The target was an SRPBCC family protein from Luteococcus, or possibly a single domain of it. Its binding site combined a largely hydrophobic patch of β-strands with a helical flank and several adjoining loops. The starting binder was a 77-residue minibinder with three helices. All structures and binding effects described here were computed, and none was measured.

Target sequence: MTMQYTCEAEIAVARARVVELMADGNRAAEWMPGLASYRAVEGERGRPGSVSELRFDGVPGSGEMIEKVERRDEEHLDVVYLLGPVRNVVHNRFVELPDGRTQWTAEHIFHLPPGMVEGIGEQGQAGFRTNTQRSMETFKAWCEANA

Starting binder sequence: MSLRDELFDIVREYAKPYNVGANFAFFLVSYILRKHGYPTEDFERRASAILADPDASPEEIYEVFKEAIERALEAKR

A model of the two together, with the target as the first chain:
């Protein structure tokens, strides 16, 4: 079962700088609120082919989110996030606009346990899109303040 | 550790942050509730509604998810 949506943001920062800031794993906790640990278990954190664990402000037993980076270059970031039976594939694209700003497009695909997608409907999908957009606006604001 | 504690840990870690984690928390909580035979419609409705509110604070999202979990756990099959 899959559920998907696309979000967009315009960032008042040049594309190369946006990509550089997003790739800096040492600063990830500055724009991902609650991130407590971001640790590579295979490869180098944030590099193509890497597998990393993310933990947030959790108590013992909350589990780890797994990040697999499949592609990262000047225009793309393709990543897979895993938490238990939930798999989220994210295709990010970065396009430089004529005025030196960046258009960031994020396509999210969720692979869900059977029955979940049919029970959620359009209203539920709108909620996931809105929450994802909120997260992107957080990075946008941070990126603009740290450019 | 109880089912309540497990579900609250998930919400504390993933629904509270400003990141996309609340989407994961939604799906994971729903999955665990169904697996243990609890009804999920009320949780899914309440949680999706607060996620869809662009003005919702992280604290509001967290509290709505927690309350919705408690309601689901108190509902009998």
């Amino acid at each position: 079962m899959t559920m998907q949506y696309t979000c967009e943001a315009e960032i008042a920062v040049a594309r190369a700088r946006v990509v550089e800031l997003m790739a800096d794993g040492n600063r990830a906790a500055e724009w991902m609120p609650g991130l407590a640990s971001y640790r590579a278990v295979e490869g180098e954190r944030g590099r193509p082919g890497s597998v990393s664990e993310l933990r947030f402000d959790g108590v013992p037993g909350s589990g780890e989110m797994i990040e697999k980076v499949e592609r990262r270059d000047e225009e793309h970031l393709d990543v897979v996030y895993l938490l238990g039976p939930v798999r989220n594939v994210v295709h990010n694209r970065f396009v430089e606009l004529p005025d030196g700003r960046t258009q960031w497009t994020a396509e999210h695909i969720f692979h869900l346990p059977p029955g979940m997608v049919e029970g959620i409907g359009e209203q539920g999908q709108a909620g996931f899109r809105t929450n994802t957009q909120r997260s992107m606006e957080t990075f946008k604001a941070w990126c603009e303040a740290n450019a | 550790m109880s089912l309540r504690d497990e579900l609250f840990d998930i919400v504390r870690e993933y629904a509270k942050p400003y990141n996309v984690g609340a989407n994961f928390a939604f799906f994971l909580v729903s999955y665990i509730l169904r697996k243990h035979g609890y009804p999920t419609e009320d949780f899914e409705r309440r949680a999706s509604a607060i996620l869809a509110d662009p003005d919702a604070s992280p604290e509001e999202i967290y509290e709505v998810f927690k309350e919705a979990i408690e309601r689901a756990l108190e509902a009998k099959r």

Each mutant was compared with the baseline, the best design up to that point. Replacements always refer to the binder.

## Mutant 1: position 20

V20R was predicted to strengthen binding and entered the baseline. On binder helix 2, valine had rested against target T132 and made a backbone hydrogen bond to S135, whereas arginine lay against target H108. Its longer reach may have helped, although this exchange of contacts did not clearly explain the gain.

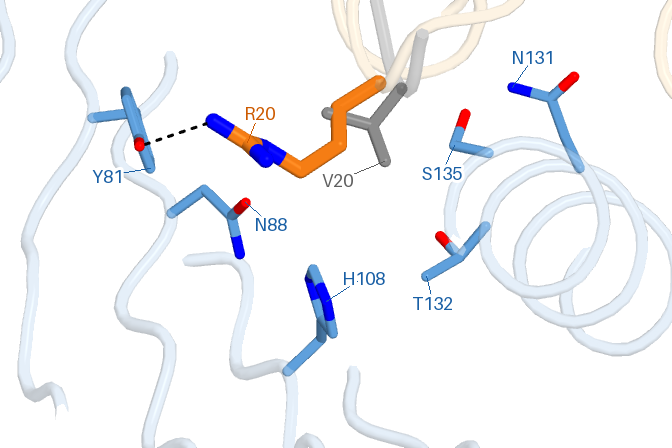
V20R near target H108, T132 and S135, with the old side chain gray, the new one orange and target residues blue. These views use one predicted model apiece and draw its polar contacts as dashes; only those that persist from model to model count as bonds in the text.

## Mutant 2: position 26

F26D was predicted to weaken binding greatly. The helix 2 phenylalanine had lain against target F128, and with aspartate the binder could not be placed reliably. A short, charged side chain was probably ill suited to this nonpolar surface.

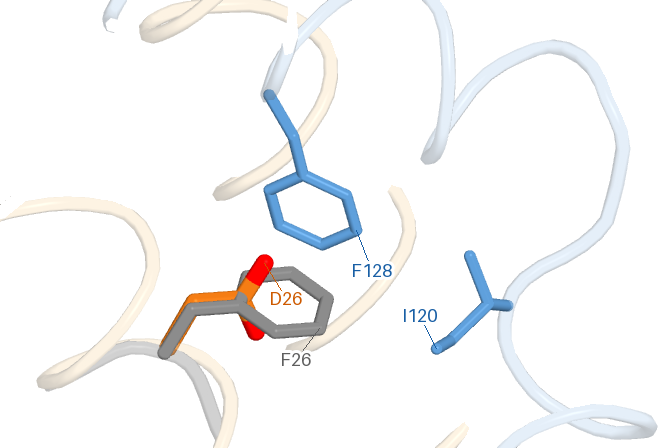
F26D, laid onto the earlier design's pose, beside target I120 and F128.

## Mutant 3: position 34

A large loss of predicted binding followed R34Y. The contact from this helix 2 position shifted from target M116 to G115, and binder N19 and F24 gained contacts elsewhere. These changes left the size of the loss unexplained.

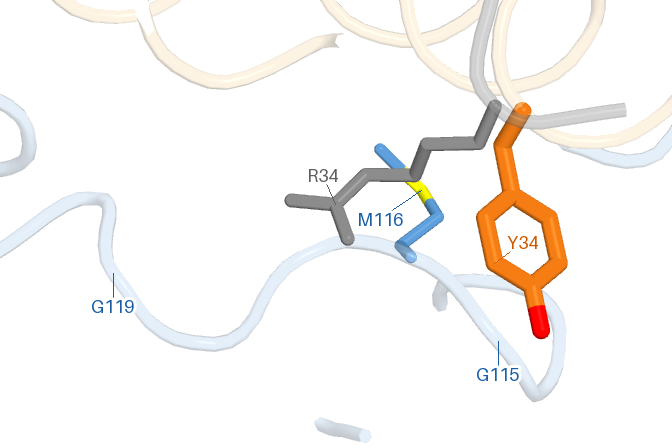
R34Y with target G115, M116 and G119.

## Mutant 4: position 51

L51I was also predicted to weaken binding sharply. Leucine, on helix 3, had met target G127, F128 and N131, with a backbone hydrogen bond to R134. Isoleucine kept only G127 and N131, suggesting that branching nearer the backbone fitted poorly against the target helix.

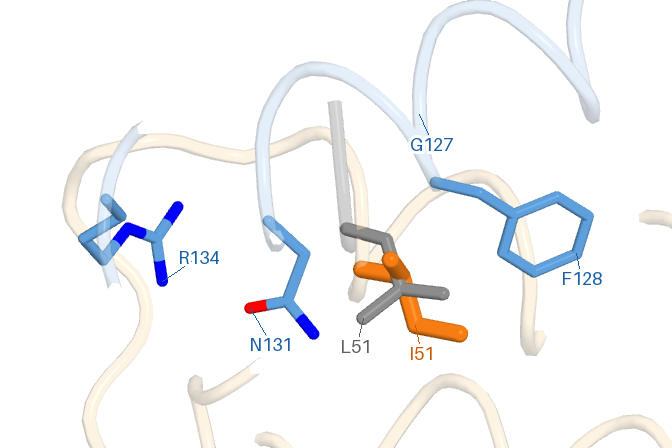
L51I with target G127, F128, N131 and R134.

## Mutant 5: position 13

With E13M, predicted binding weakened. The helix 1 glutamate had formed a salt bridge with target R55 and hydrogen bonds to S62 and the backbone of F56 and V59. Methionine still touched F56 and S62 but made none of these bonds, so the site appeared to prefer a polar side chain.

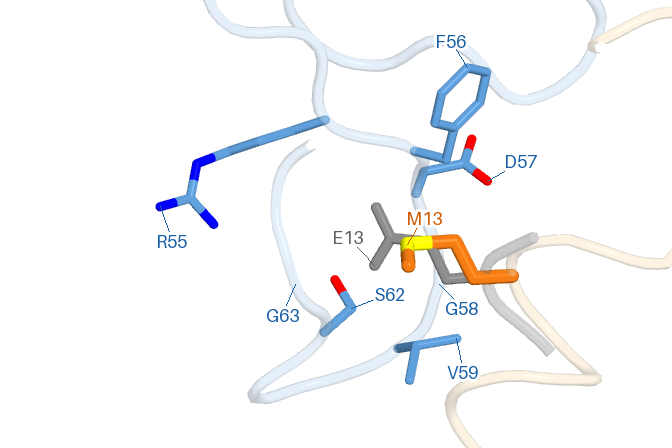
E13M with target R55, F56, V59 and S62.

## Mutant 6: positions 14, 22, 27 and 44

Y14F/A22G/F27I/E44Q was predicted to weaken binding. Without its hydroxyl, binder residue 14 lost a hydrogen bond to the target G63 backbone, along with contacts to F56 and M65. Binder I27 reached less of the target than phenylalanine had, and E13 lost its salt bridge. No single replacement could be held responsible.

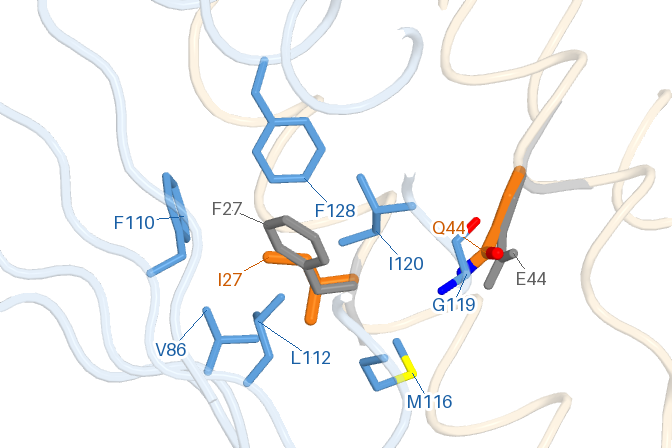
F27I and E44Q with target V86, F110, L112, M116, G119 and F128.

## Mutant 7: position 27

On its own, F27I was predicted to strengthen binding, and it was carried forward. This helix 2 residue gave up target M3 and I120 but stayed among V86, F110, L112, M116 and F128. Binder E44 and S48 gained contacts with target G119, Q123 and G124, so the smaller side chain may have let helix 3 settle closer. The preceding loss therefore probably arose from the accompanying replacements.

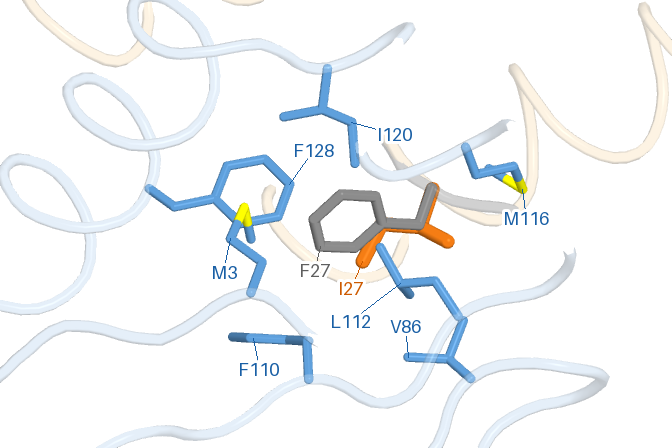
F27I among target V86, F110, L112, M116 and F128.

## Mutant 8: position 14

Y14N weakened predicted binding. The helix 1 tyrosine had covered target F56, M65 and L83 and bonded to the G63 backbone, whereas asparagine only grazed L83. Neighbouring binder residues D9 and E13 also lost contacts, suggesting that the ring helped seat this helix.

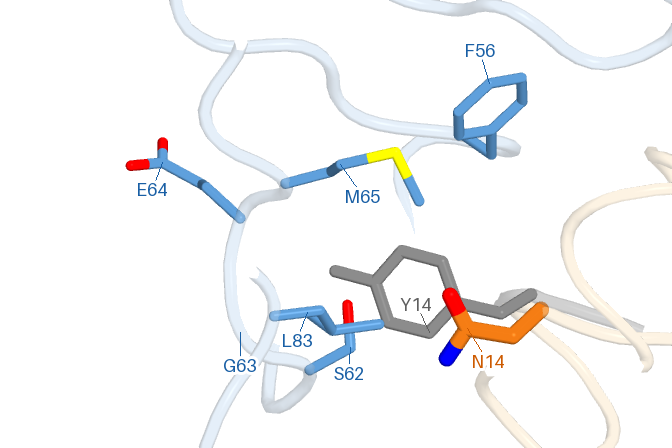
Y14N with target F56, G63, M65 and L83.

## Mutant 9: position 48

S48G left predicted binding essentially unchanged and was not adopted. Glycine gave up serine's contact with target Q123 and its hydrogen bond to the G124 backbone, so these helix 3 interactions seemed dispensable.

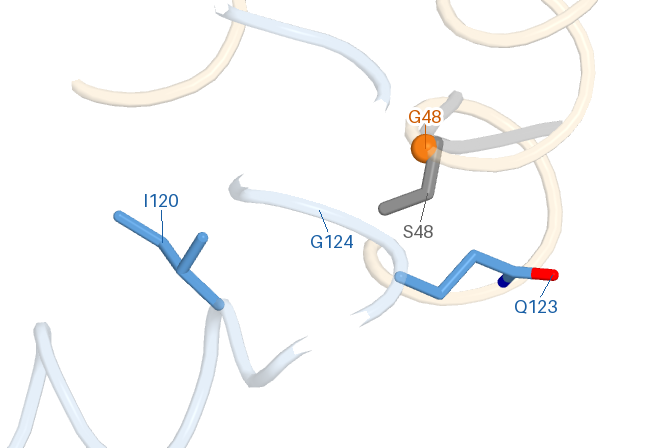
S48G with target I120, Q123 and G124.

## Mutant 10: position 5

D5E had no appreciable predicted effect, and the baseline stood. Neither acidic residue made lasting contact with the target from this part of helix 1.

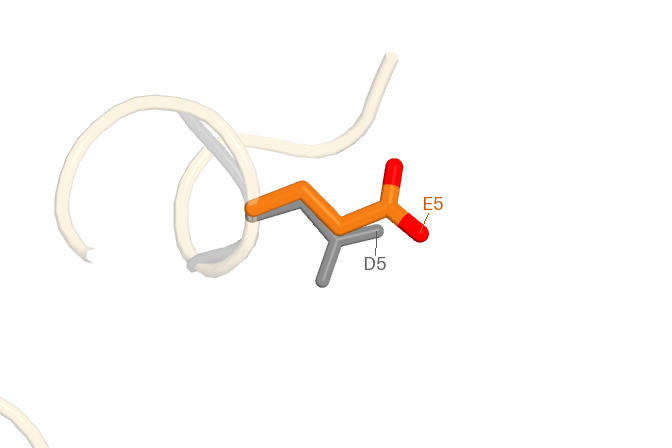
D5E, with no target residue close enough to be drawn.

## Mutant 11: positions 13, 19, 24 and 56

E13R/N19F/F24Y/A56S was predicted to strengthen binding, and all four replacements joined the baseline. Binder R13 lacked the salt bridge to target R55 but lay against D57 and hydrogen-bonded to S62. On helix 2, Y24 kept most of phenylalanine's contacts while adding a hydrogen bond to target N88. Binder F19 rested against target R134, to which the loop residue S56 formed hydrogen bonds. Each was a plausible contributor, but none was tested alone.

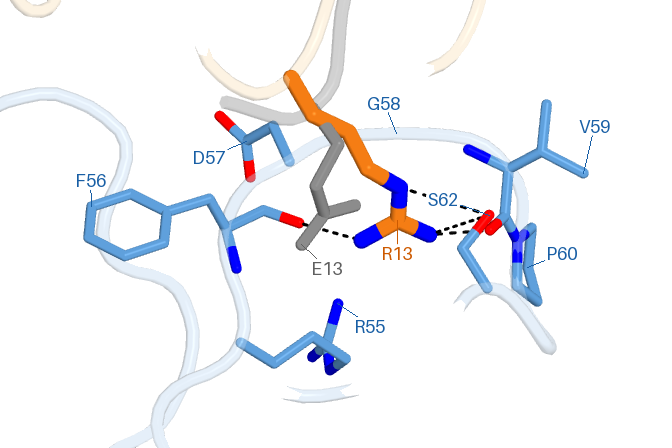
E13R with target R55, F56, D57 and S62.

## Mutant 12: positions 20, 26, 27 and 54

Binding was predicted to weaken with R20L/F26I/I27S/P54Y. Binder S27 retained only target V86, losing F110, L112 and F128, and I26 no longer reached target I120. Binder L20 and Y54 made new contacts, but these may not have offset the thinning of the hydrophobic centre.

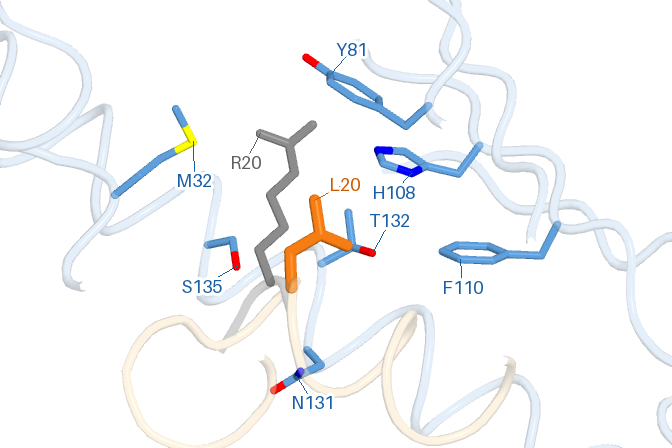
R20L with target H108, N131, T132 and S135.

## Mutant 13: positions 12, 26, 28 and 34

R12E/F26L/L28F/R34K was predicted to weaken binding severely. Binder L26 and F28 kept their predecessors' target partners, and positions 12 and 34 had been only marginally involved. Binder R13, Y14 and F19 lost interactions elsewhere, hinting at a shifted fit, but the contacts did not identify the cause.

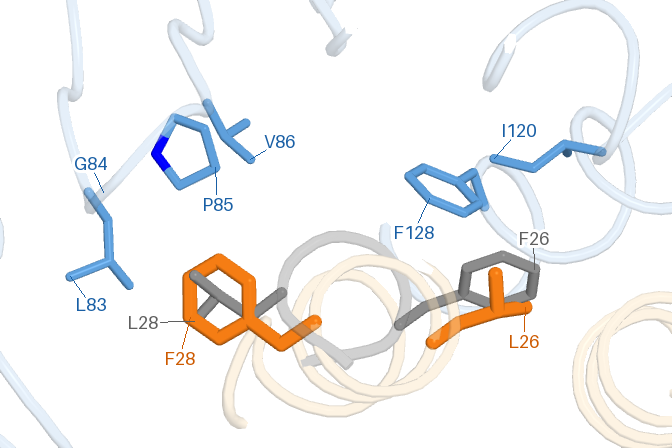
L28F and F26L with target L83, P85, I120 and F128.

## Mutant 14: positions 14, 20, 24 and 31

Y14V/R20Q/Y24N/Y31L lowered the predicted strength of binding. Binder V14 reached only target L83, and N24 merely skimmed the strand surface that tyrosine had covered. Binder Q20 hydrogen-bonded to target T132, while L31 preserved contacts with target P85, P113 and M116. Removal of the rings at 14 and 24 was the likeliest explanation, though it was not isolated.

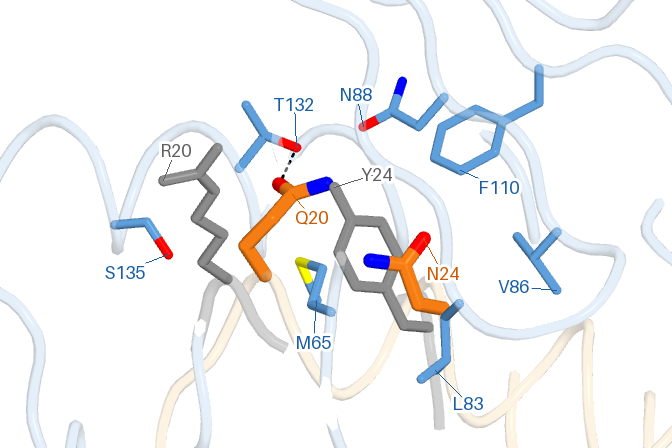
R20Q and Y24N with target M65, L83, N88, T132 and S135.

## Mutant 15: position 23

N23D was predicted to weaken binding. The helix 2 asparagine had hydrogen-bonded to target Y5, N131, T132 and the F128 backbone, and aspartate kept only the bond to N131. An amide both donates and accepts hydrogen bonds, whereas a carboxylate only accepts and is costly to bury, which probably accounted for the loss.

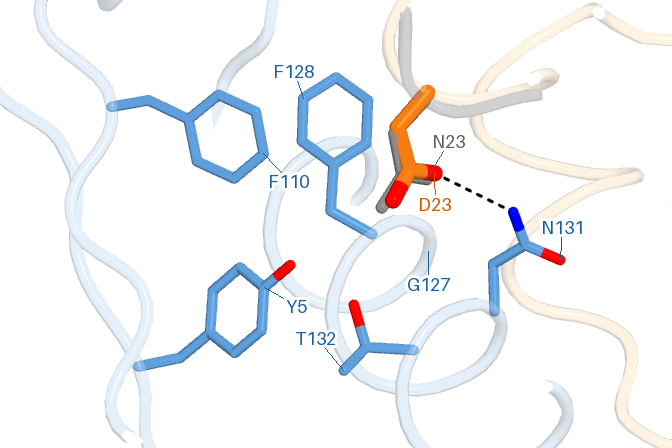
N23D with target Y5, F128, N131 and T132.

## Mutant 16: positions 19, 20, 44 and 48

For F19P/R20Q/E44S/S48G, the prediction was weaker binding. Binder P19 still met target R134 and S44 bonded to the target G119 backbone, but Q20 lacked arginine's backbone bond to target N131. Binder N23 also lost its bond to target Y5. Since S48G alone had been neutral on an earlier baseline, the other replacements were the likelier causes.

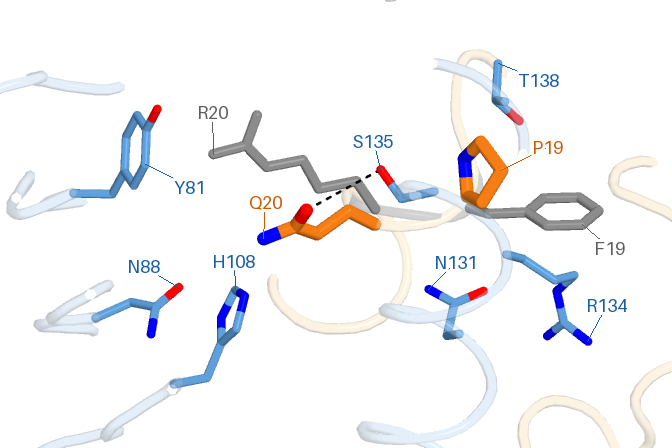
R20Q and F19P with target N131, R134 and S135.

## Mutant 17: positions 9, 19, 28 and 34

D9E/F19Y/L28N/R34I made little difference to predicted binding and was not kept. Binder E9 lost the bond to target S62, while Y19 preserved the contact with target R134. Binder N28 traded nonpolar contacts with target L83 and P85 for a hydrogen bond to the L83 backbone. The tolerance of I34 suggested that arginine itself was not essential there.

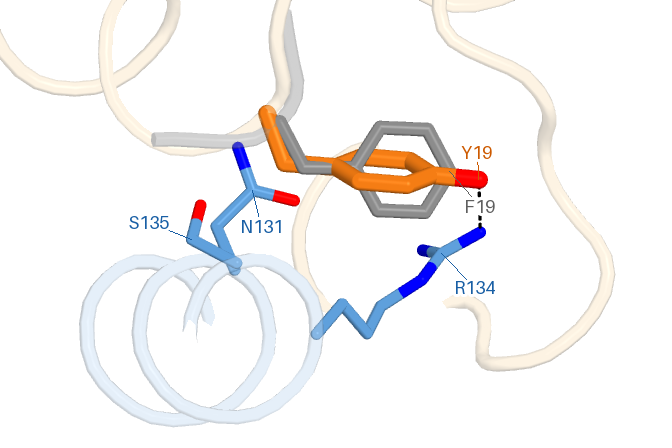
F19Y with target N131, R134 and S135.

## Mutant 18: positions 18, 41, 53 and 76

Predicted binding held steady with Y18S/E41S/D53N/K76G, so the baseline remained. In the binder's loops, S18 largely withdrew from target P33, and N53 kept the bond to target R134, as expected for an interaction made through the backbone. Binder positions 41 and 76 had no persistent target contacts.

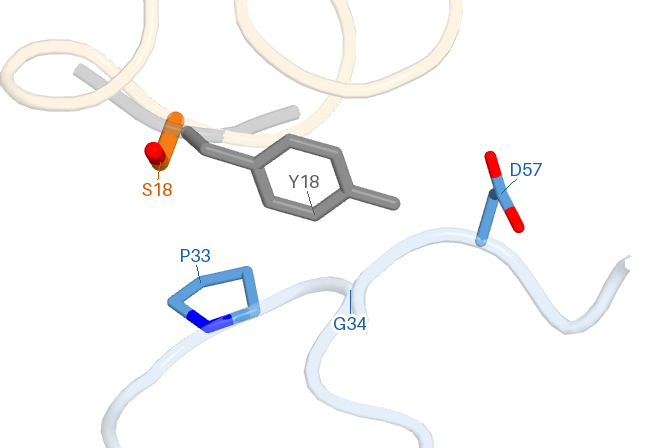
Y18S with target P33, G34 and D57.

## Mutant 19: position 30

S30L was predicted neither to strengthen nor to weaken binding, and was set aside. On helix 2, leucine lay against target M116 and G119, where serine had only brushed M116. Binder N23 and S48 each lost a hydrogen bond, which may have cancelled any benefit.

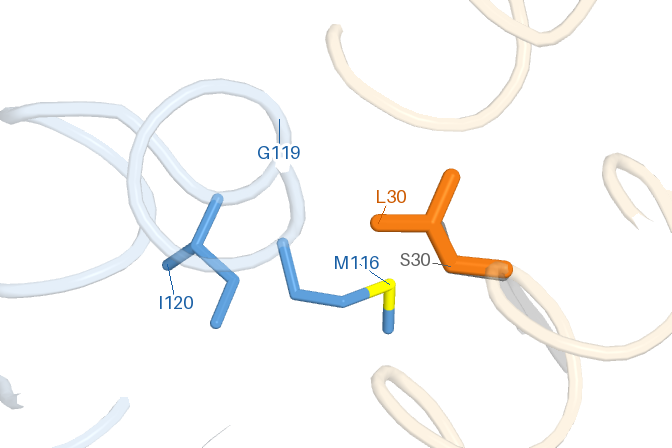
S30L with target M116, G119 and I120.

## The final design and the target's preferences

The best design was mutant 11, which carried E13R/N19F/V20R/F24Y/F27I/A56S relative to the start. It had a confidently modelled interface and was predicted to bind far more strongly than the starting binder.

Final binder sequence: MSLRDELFDIVRRYAKPYFRGANYAFILVSYILRKHGYPTEDFERRASAILADPDSSPEEIYEVFKEAIERALEAKR

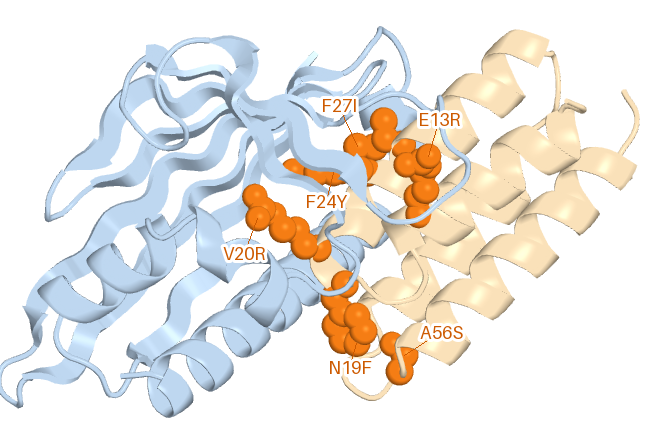
The final complex, with the target pale blue, the binder pale orange and side chains that differ from the start as orange spheres.

The predictions favoured an interface centred on binder helix 2. This called for an amide at 23 beside target Y5, N131 and T132, an aromatic ring at 24 over the target strands, and phenylalanine at 26 against target F128. Position 27 suited a compact hydrophobic residue, with isoleucine preferred to phenylalanine, and arginine was preferred to valine at 20. On the flanking helices, the predictions favoured tyrosine at 14 over target F56, M65 and L83, a polar residue at 13 near target S62, and leucine at 51 against the target helix. Binder F19 and S56 engaged target R134, although their separate contributions remained unknown.

The predictions argued against aspartate at 23 or 26, a small side chain at 14, methionine at 13, tyrosine at 34 and isoleucine at 51. Shrinking residue 24 or making residue 27 polar also appeared unfavourable, though only in combined mutants. Binder positions 5, 30 and 48 tolerated the single replacements tried, without any predicted gain.